# Shaping a nanobody against isopentenyl-diphosphate Delta-isomerase

The target is isopentenyl-diphosphate Delta-isomerase from Mycobacteriales, an enzyme that interconverts the building blocks of isoprenoids. The site combines strands, loops and a short helical stretch, and the binder is a nanobody of 126 residues.

Target sequence: MIIHNERRLPVAPKQPPLTADSEHVVLLDDALLPAGSAPKATVHDAETPLHLALSCYLFDQDRRLFVSQRARSKLTWPGVVTNSACGHPLPGEPLHHAARRVVRRELGCEIRELSTVLPHFSYRAVSSANIVEWEYCPVVVARVDSRELSPNPEEVEGGLWLRWDSFVELARQPEAMGLSPWCRLQMKELGEHQAPYERADRTNELPGYLQ

Starting nanobody: QVQLVESGGGLVQPGGSLRLSCAASGSIGSLLSSGWYRQAPGKQRELVAHIKSDGSTRYADSVKGRFTISRDNAKNTVYLQMNSLKPEDTAVYYCNENRMEVVDPNREIYLIRNSWGQGTQVTVSS

Numbering runs sequentially along each chain and follows no antibody scheme. The site includes a target strand from Glu157 to Leu162, the loop from Leu149 to Val156 before it, and the strand residues Arg64 and Phe66.

All structures and changes in binding described here come from computation, with nothing measured. Each trial alters the incumbent, the leading nanobody at that point, and is compared with it.

## CDR3 along the target's strand and loop

What does p.Ile109Thr do in CDR3? The predicted effect is strongly negative. The binder's Ile109 only grazes target Leu160, Trp161 and Leu162, yet with the smaller, more polar threonine the complex cannot be modelled reliably. Such light contacts do not explain the loss, and the starting design stays.

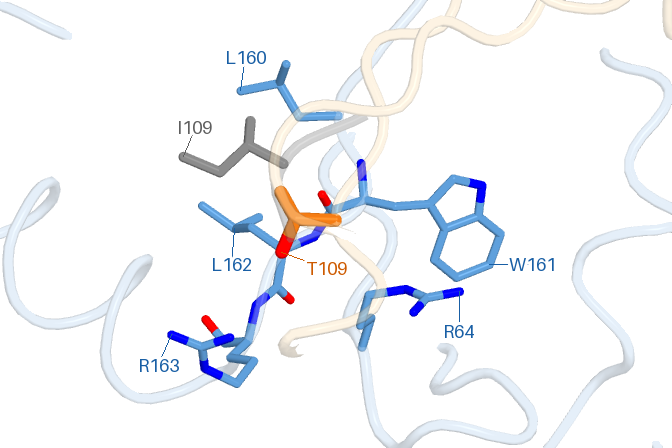
The p.Ile109Thr variant is laid onto the earlier pose, with the old side chain gray, the new one orange and target residues, including Leu160, Trp161 and Leu162, blue. Only one of the repeated predictions is pictured each time, with dashes for its possible hydrogen bonds; the discussion ignores those that don't recur across predictions.

How does p.Asn98Phe, earlier in CDR3, fare? It is predicted to be highly beneficial and becomes the incumbent. Asparagine rests against target Pro151 and hydrogen-bonds to its backbone. Phenylalanine gives up that bond but covers Pro151, Asn152 and Pro153, while the binder's Ser33 trades its hydrogen bond to target Ser150 for packing. Aromatic faces sit well against proline rings, which probably outweighs the lost bonds.

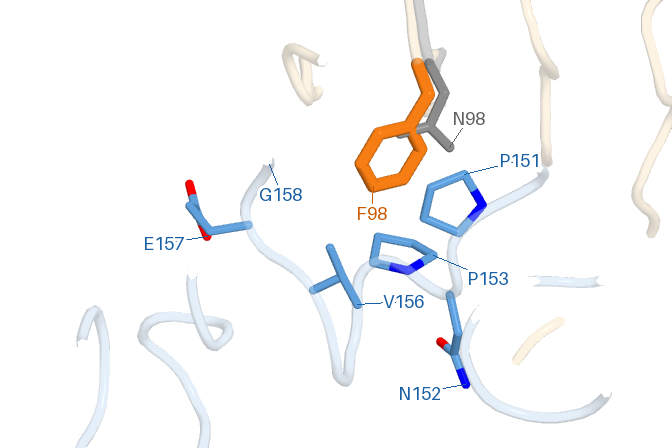
The p.Asn98Phe substitution is shown with target Pro151, Asn152 and Pro153.

What follows from p.Tyr110Leu in CDR3? It is predicted to be neutral and is not kept. Like tyrosine, leucine lies against target Arg64 and Trp161 and forms a main-chain hydrogen bond with Trp161. The binder's Leu32 also picks up target Leu149. Neither the aromatic ring nor its hydroxyl seems necessary here.

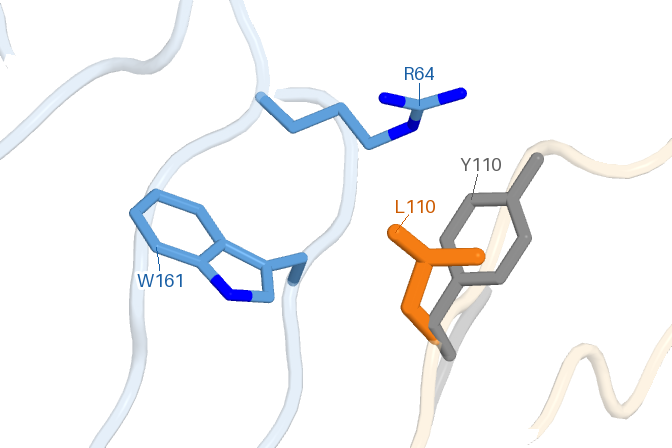
Target Arg64 and Trp161 appear beside p.Tyr110Leu.

Does removing a single carbon from CDR3, with p.Ile112Val, matter? The predicted effect is positive, and this variant takes over. Isoleucine touches target Phe66, Leu149, Gly159 and Trp161. Valine retains the packing with Phe66 and Leu149 and the main-chain hydrogen bond to Gly159. Fewer contacts do not obviously explain a gain, but a compact side chain may let the backbones pair more comfortably.

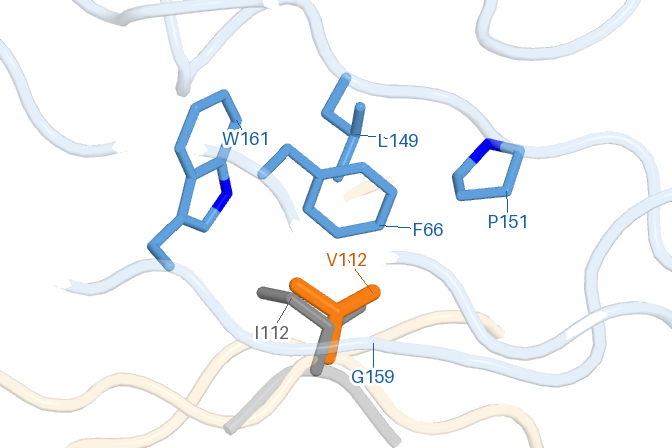
The p.Ile112Val substitution is drawn with target Phe66, Leu149, Gly159 and Trp161.

What happens when CDR1 and CDR3 change together in p.Ser33Asn/p.Asn96Ser/p.Phe98Val/p.Ile109Thr? The variant scores far below the incumbent and is dropped. The binder shifts: its Asn33 bonds to the backbone of target Arg147 and Leu149, and its Thr109 meets target Leu162. However, binder positions 37, 96 and 98 all let go of target Pro153, and the binder's His50 and Lys52 lose hydrogen bonds. Uncovering the proline is a plausible cost, though no single substitution can be blamed.

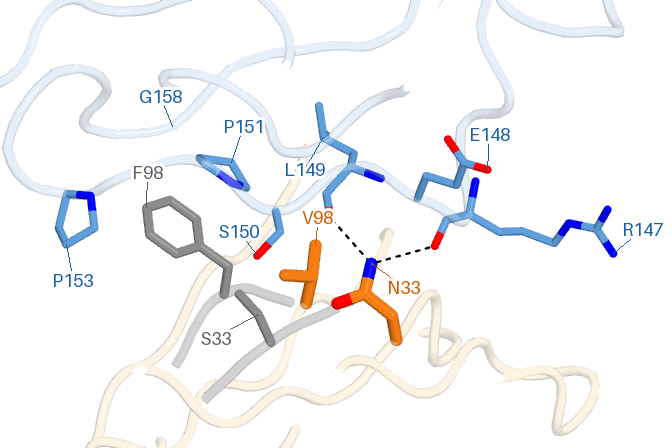
The substitutions p.Phe98Val and p.Ser33Asn are shown with target Arg147, Leu149, Pro151 and Pro153.

How does an amide in CDR3, from p.Val112Gln, compare? It is predicted to be severely damaging, so valine stays. No dependable binding arrangement emerges for the variant. Valine sits against target Phe66 and Leu149, nonpolar neighbours that would probably leave a longer, polar side chain short of hydrogen-bond partners.

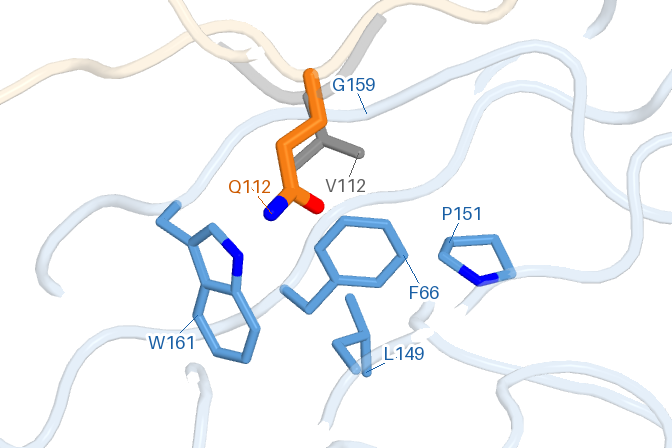
Target Phe66, Leu149 and Trp161 are among the residues drawn around p.Val112Gln.

## CDR1, CDR3 and the target surface from Ser146 to Leu162

What comes of the larger side chains in p.Ser33Arg/p.Asn96Leu/p.Asn114Met? The predicted effect is strongly negative, and the set is discarded. In CDR1, Arg33 adds a hydrogen bond to the backbone of target Pro151. In CDR3, Leu96 keeps target Pro153, and Met114 reaches Pro153 and Glu157 where asparagine made only faint contact. Meanwhile the binder's His50 loses its bond to target Ser150, and its Lys52 the bond to the backbone of target Gly108. The added bulk may unsettle these CDR2 contacts.

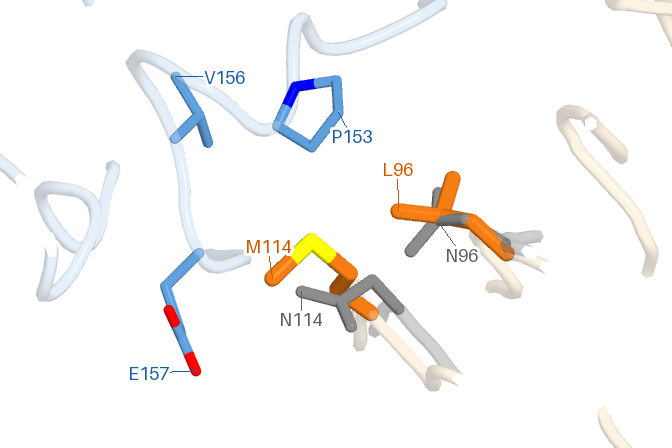
The substitutions p.Asn114Met and p.Asn96Leu appear with target Pro153, Val156 and Glu157.

Where does the CDR3 set p.Arg107Gln/p.Ile109Lys/p.Val112Met land? It is predicted to be tolerated, without a gain, and the incumbent stands. The backbones of the binder's Gln107 and Glu108 now bond to target Arg64, while its Lys109 stays peripheral. Met112 keeps target Phe66 but exchanges Leu149 for Pro151 and Gly158, and the binder's Leu111 loses target Leu160. Gains and losses may be cancelling.

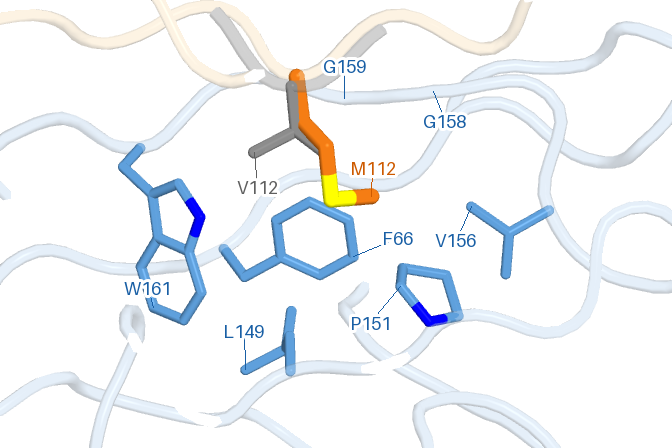
The p.Val112Met substitution is shown with target Phe66, Leu149, Pro151 and Gly158.

What about p.Arg107Gly/p.Ile109Thr/p.Tyr110Leu/p.Leu111Ile, also in CDR3? This combination is predicted to be advantageous, and all four substitutions carry forward. Arg107 only brushed the target, whereas the backbones of the binder's Gly107 and Glu108 hydrogen-bond to target Arg64. The binder's Met100 gains target Ser146, and its positions 109 to 111 keep their partners. Glycine's flexibility, or the removal of a positive charge near target arginines, could help, but neither is isolated. Thr109, so costly alone, evidently depends on its context.

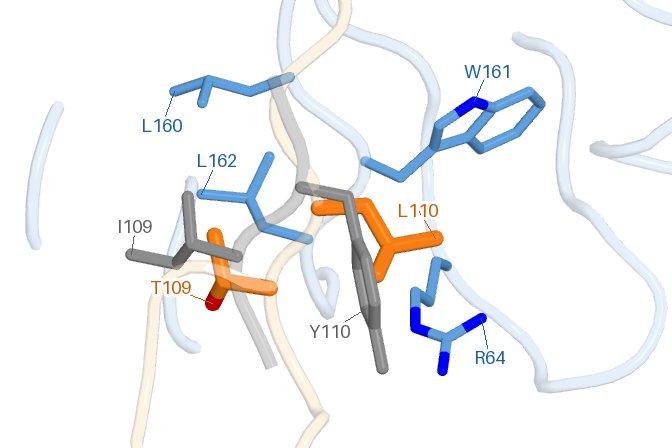
The substitutions p.Tyr110Leu and p.Ile109Thr are drawn with target Arg64, Leu160, Trp161 and Leu162.

What does p.Phe98Val do on its own? It is predicted to be highly deleterious, and phenylalanine remains. Valine still touches target Pro151 but falls short of Pro153, which the binder's Asn96 also loses. A restored hydrogen bond from the binder's Ser33 to target Ser150 does not compensate. Being nonpolar is apparently insufficient without the breadth to span both prolines.

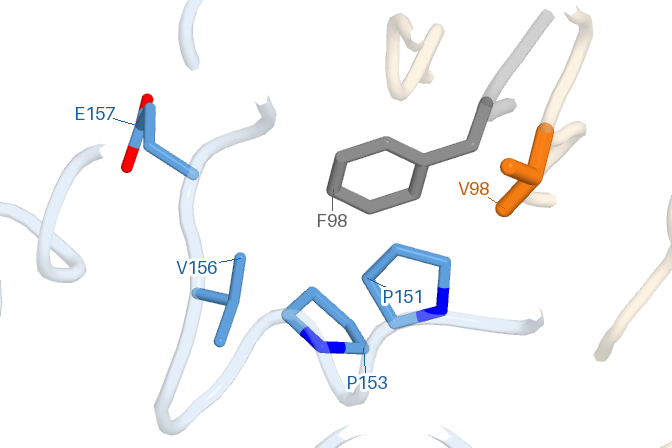
Target Pro151 and Pro153 are shown near p.Phe98Val.

How does CDR1 respond to p.Leu32Phe? The variant scores far below the incumbent and is set aside. The binder's Leu32 nestles against target Arg147 and Leu149, but with phenylalanine the model finds no trustworthy placement. The rigid, wider ring may not fit beside the target's helix, although an uncertain structure cannot confirm that.

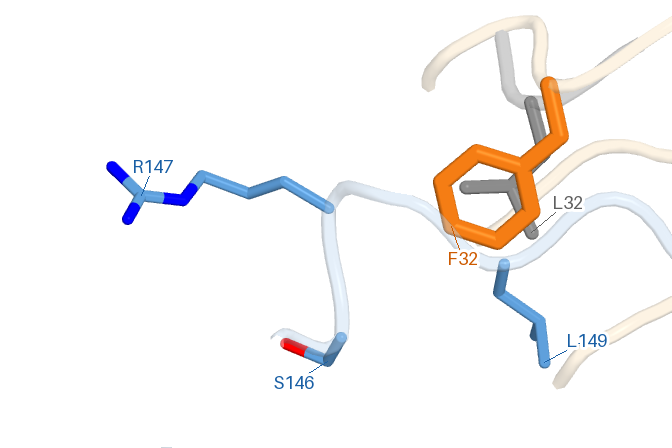
The p.Leu32Phe substitution appears with target Ser146, Arg147 and Leu149.

What is the result of p.Val102Pro/p.Ile111Leu/p.Arg113Lys in CDR3? The predicted effect is positive, making this the incumbent. The restored Leu111 keeps target Leu160 and also reaches target Ile3, a suitably nonpolar partner. Binder positions 102 and 113 have no lasting target contact before or after. Proline might stiffen the loop, but the credit belongs to the set.

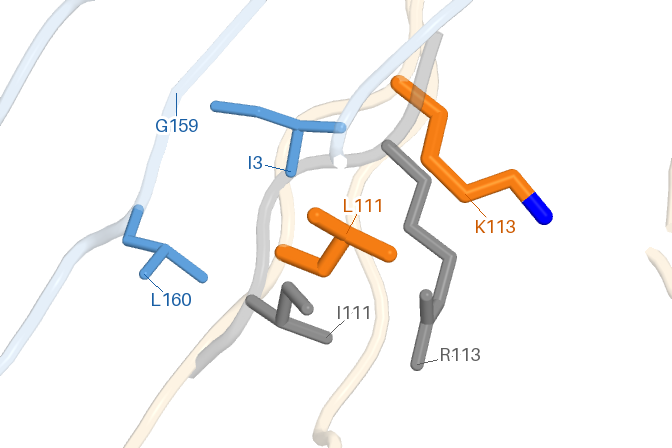
The substitutions p.Ile111Leu and p.Arg113Lys are shown with target Ile3, Gly159 and Leu160.

What does a positive charge in CDR3, from p.Phe98Arg, bring? It is predicted to be severely damaging and is not adopted. The variant has no reliable modelled position on the target. Arginine is large, but its flexible, charged side chain is presumably a poor replacement for an aromatic face over target Pro151 and Pro153.

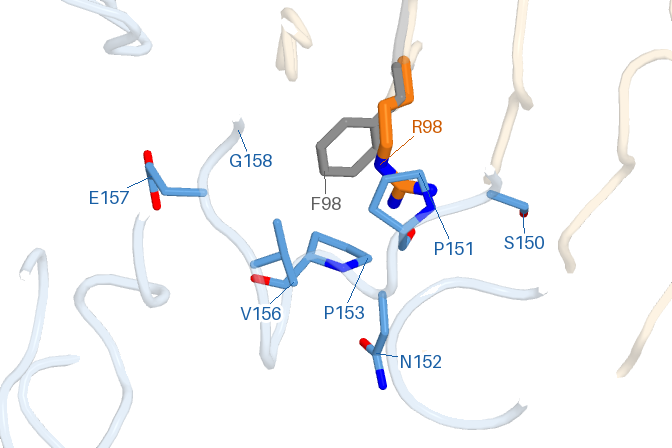
The p.Phe98Arg variant is laid onto the earlier pose, beside target Pro151, Asn152 and Pro153.

## The CDRs at the centre and margins of the site

Does the reversal p.Thr109Ile change anything now? It is predicted to be neutral, so threonine stays. Isoleucine makes firmer contact with target Leu162, but the binder shifts and its Val112 loses the packing it has acquired against target Gly159. The early preference for isoleucine does not carry over to this remodelled CDR3.

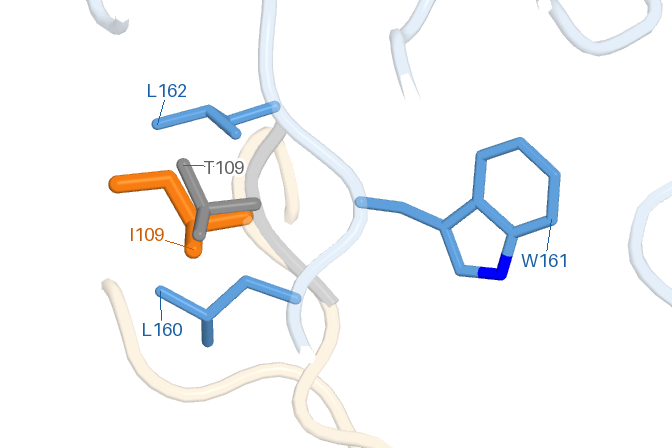
Target Leu160, Trp161 and Leu162 are drawn with p.Thr109Ile.

How does p.Ser53Leu/p.Gly107Ala/p.Thr109Asp, spanning CDR2 and CDR3, compare? It scores below the incumbent and is dropped. The binder's Leu53, like serine, only skims target Arg147. Its Ala107 loses the backbone bond to target Arg64, and its Asp109 sets a charge against the nonpolar target Leu162. Either CDR3 change could be costly, but this trial cannot separate the three.

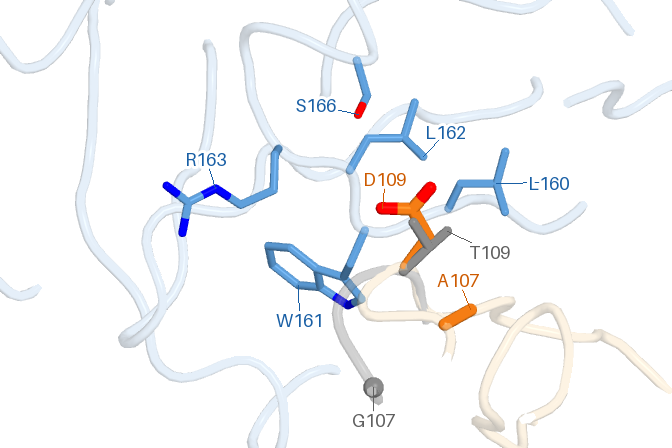
The substitutions p.Thr109Asp and p.Gly107Ala appear with target Leu160, Trp161, Leu162 and Arg163.

What does p.Val112Leu do in CDR3? It is predicted to be deleterious, and valine is retained. Leucine preserves the main-chain bond to target Gly159 and the contact with Phe66, but leaves Leu149 for Pro151 and Gly158 as the binder shifts. Methionine made the same exchange within a neutral set. Together with isoleucine and glutamine, this suggests that larger side chains offer no advantage here.

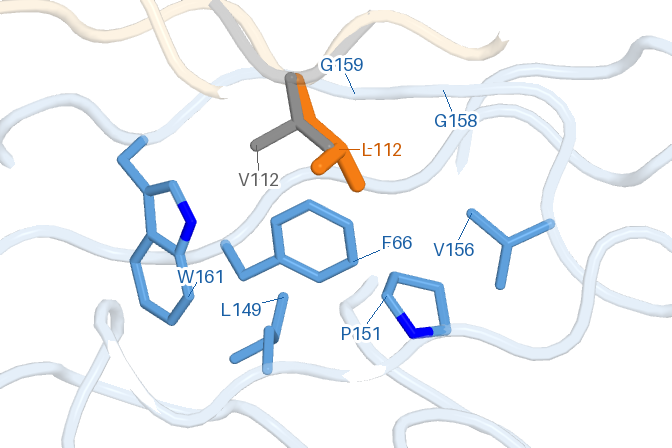
The p.Val112Leu substitution is shown with target Phe66, Leu149, Pro151, Gly158 and Gly159.

How does the CDR1 substitution p.Ser33Asn fare alone? It is predicted to be tolerated, with the incumbent unchanged. Asparagine keeps serine's contact with target Ser150 and adds hydrogen bonds to that residue and the backbone of Pro151. These may merely replace bonds to water, which would explain why they earn nothing.

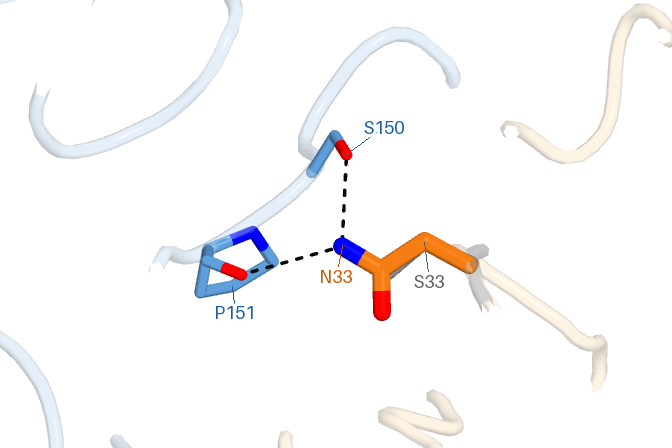
Target Ser150 and Pro151 appear beside p.Ser33Asn.

What does p.Ser115Ile do at the end of CDR3? The predicted effect is negligible, and serine is kept. Serine lies just within reach of target Asn5, while isoleucine finds no stable partner. The binder's Asn114 gains a hydrogen bond to the backbone of target Val156, without evident benefit. Position 115 seems to contribute little to the interface.

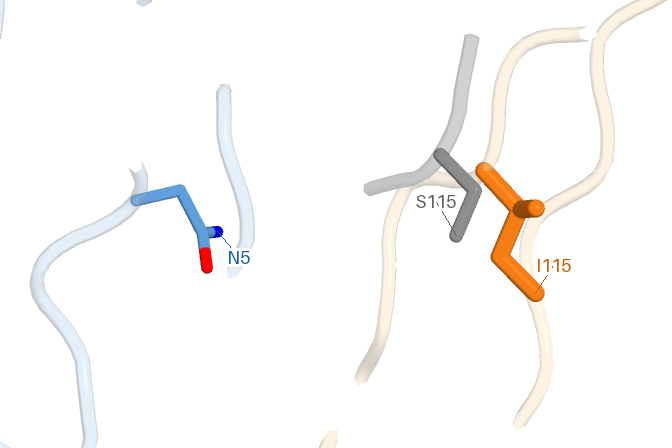
The p.Ser115Ile substitution is drawn with target Asn5.

## The whole interface

The best design overall is the incumbent established by p.Val102Pro/p.Ile111Leu/p.Arg113Lys. It scores far above the start, and its predicted interface is a confident one. With position 111 back at leucine, its net changes are p.Asn98Phe/p.Val102Pro/p.Arg107Gly/p.Ile109Thr/p.Tyr110Leu/p.Ile112Val/p.Arg113Lys, all in CDR3.

Final nanobody: QVQLVESGGGLVQPGGSLRLSCAASGSIGSLLSSGWYRQAPGKQRELVAHIKSDGSTRYADSVKGRFTISRDNAKNTVYLQMNSLKPEDTAVYYCNEFRMEPVDPNGETLLVKNSWGQGTQVTVSS

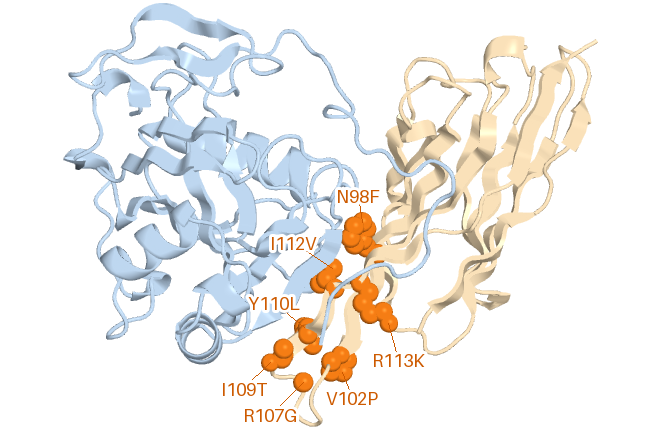
The final complex shows the target in pale blue and the binder in pale orange, with side chains that differ from the start as orange spheres.

The predictions favor a broad aromatic side chain at binder position 98, covering target Pro151 and Pro153, with the binder's Tyr37, Asn96 and Trp116 also gathered around Pro153. They also favor a CDR3 backbone paired with target Gly159 and Trp161. Along that stretch, binder position 112 does best with a small nonpolar valine facing target Phe66 and Leu149. Position 110 accepts leucine or tyrosine, and leucine at 111 reaches target Ile3 and Leu160.

Around this core, the favored design keeps the binder's Leu32 against target Arg147 and Leu149. Its polar contacts include hydrogen bonds from binder His50 to target Ser150 and from binder Lys52 to target Gly108, and a salt bridge from binder Arg45 to target Glu154. The backbone of the binder's Gly107 and Glu108 bonds to target Arg64, though the value of these polar contacts is never isolated.

The predictions argue against valine or arginine at binder position 98, glutamine or leucine at 112, and phenylalanine at 32. They make position 109 a choice that depends on the surrounding loop, and they give no reward for an extra hydrogen bond merely because it forms.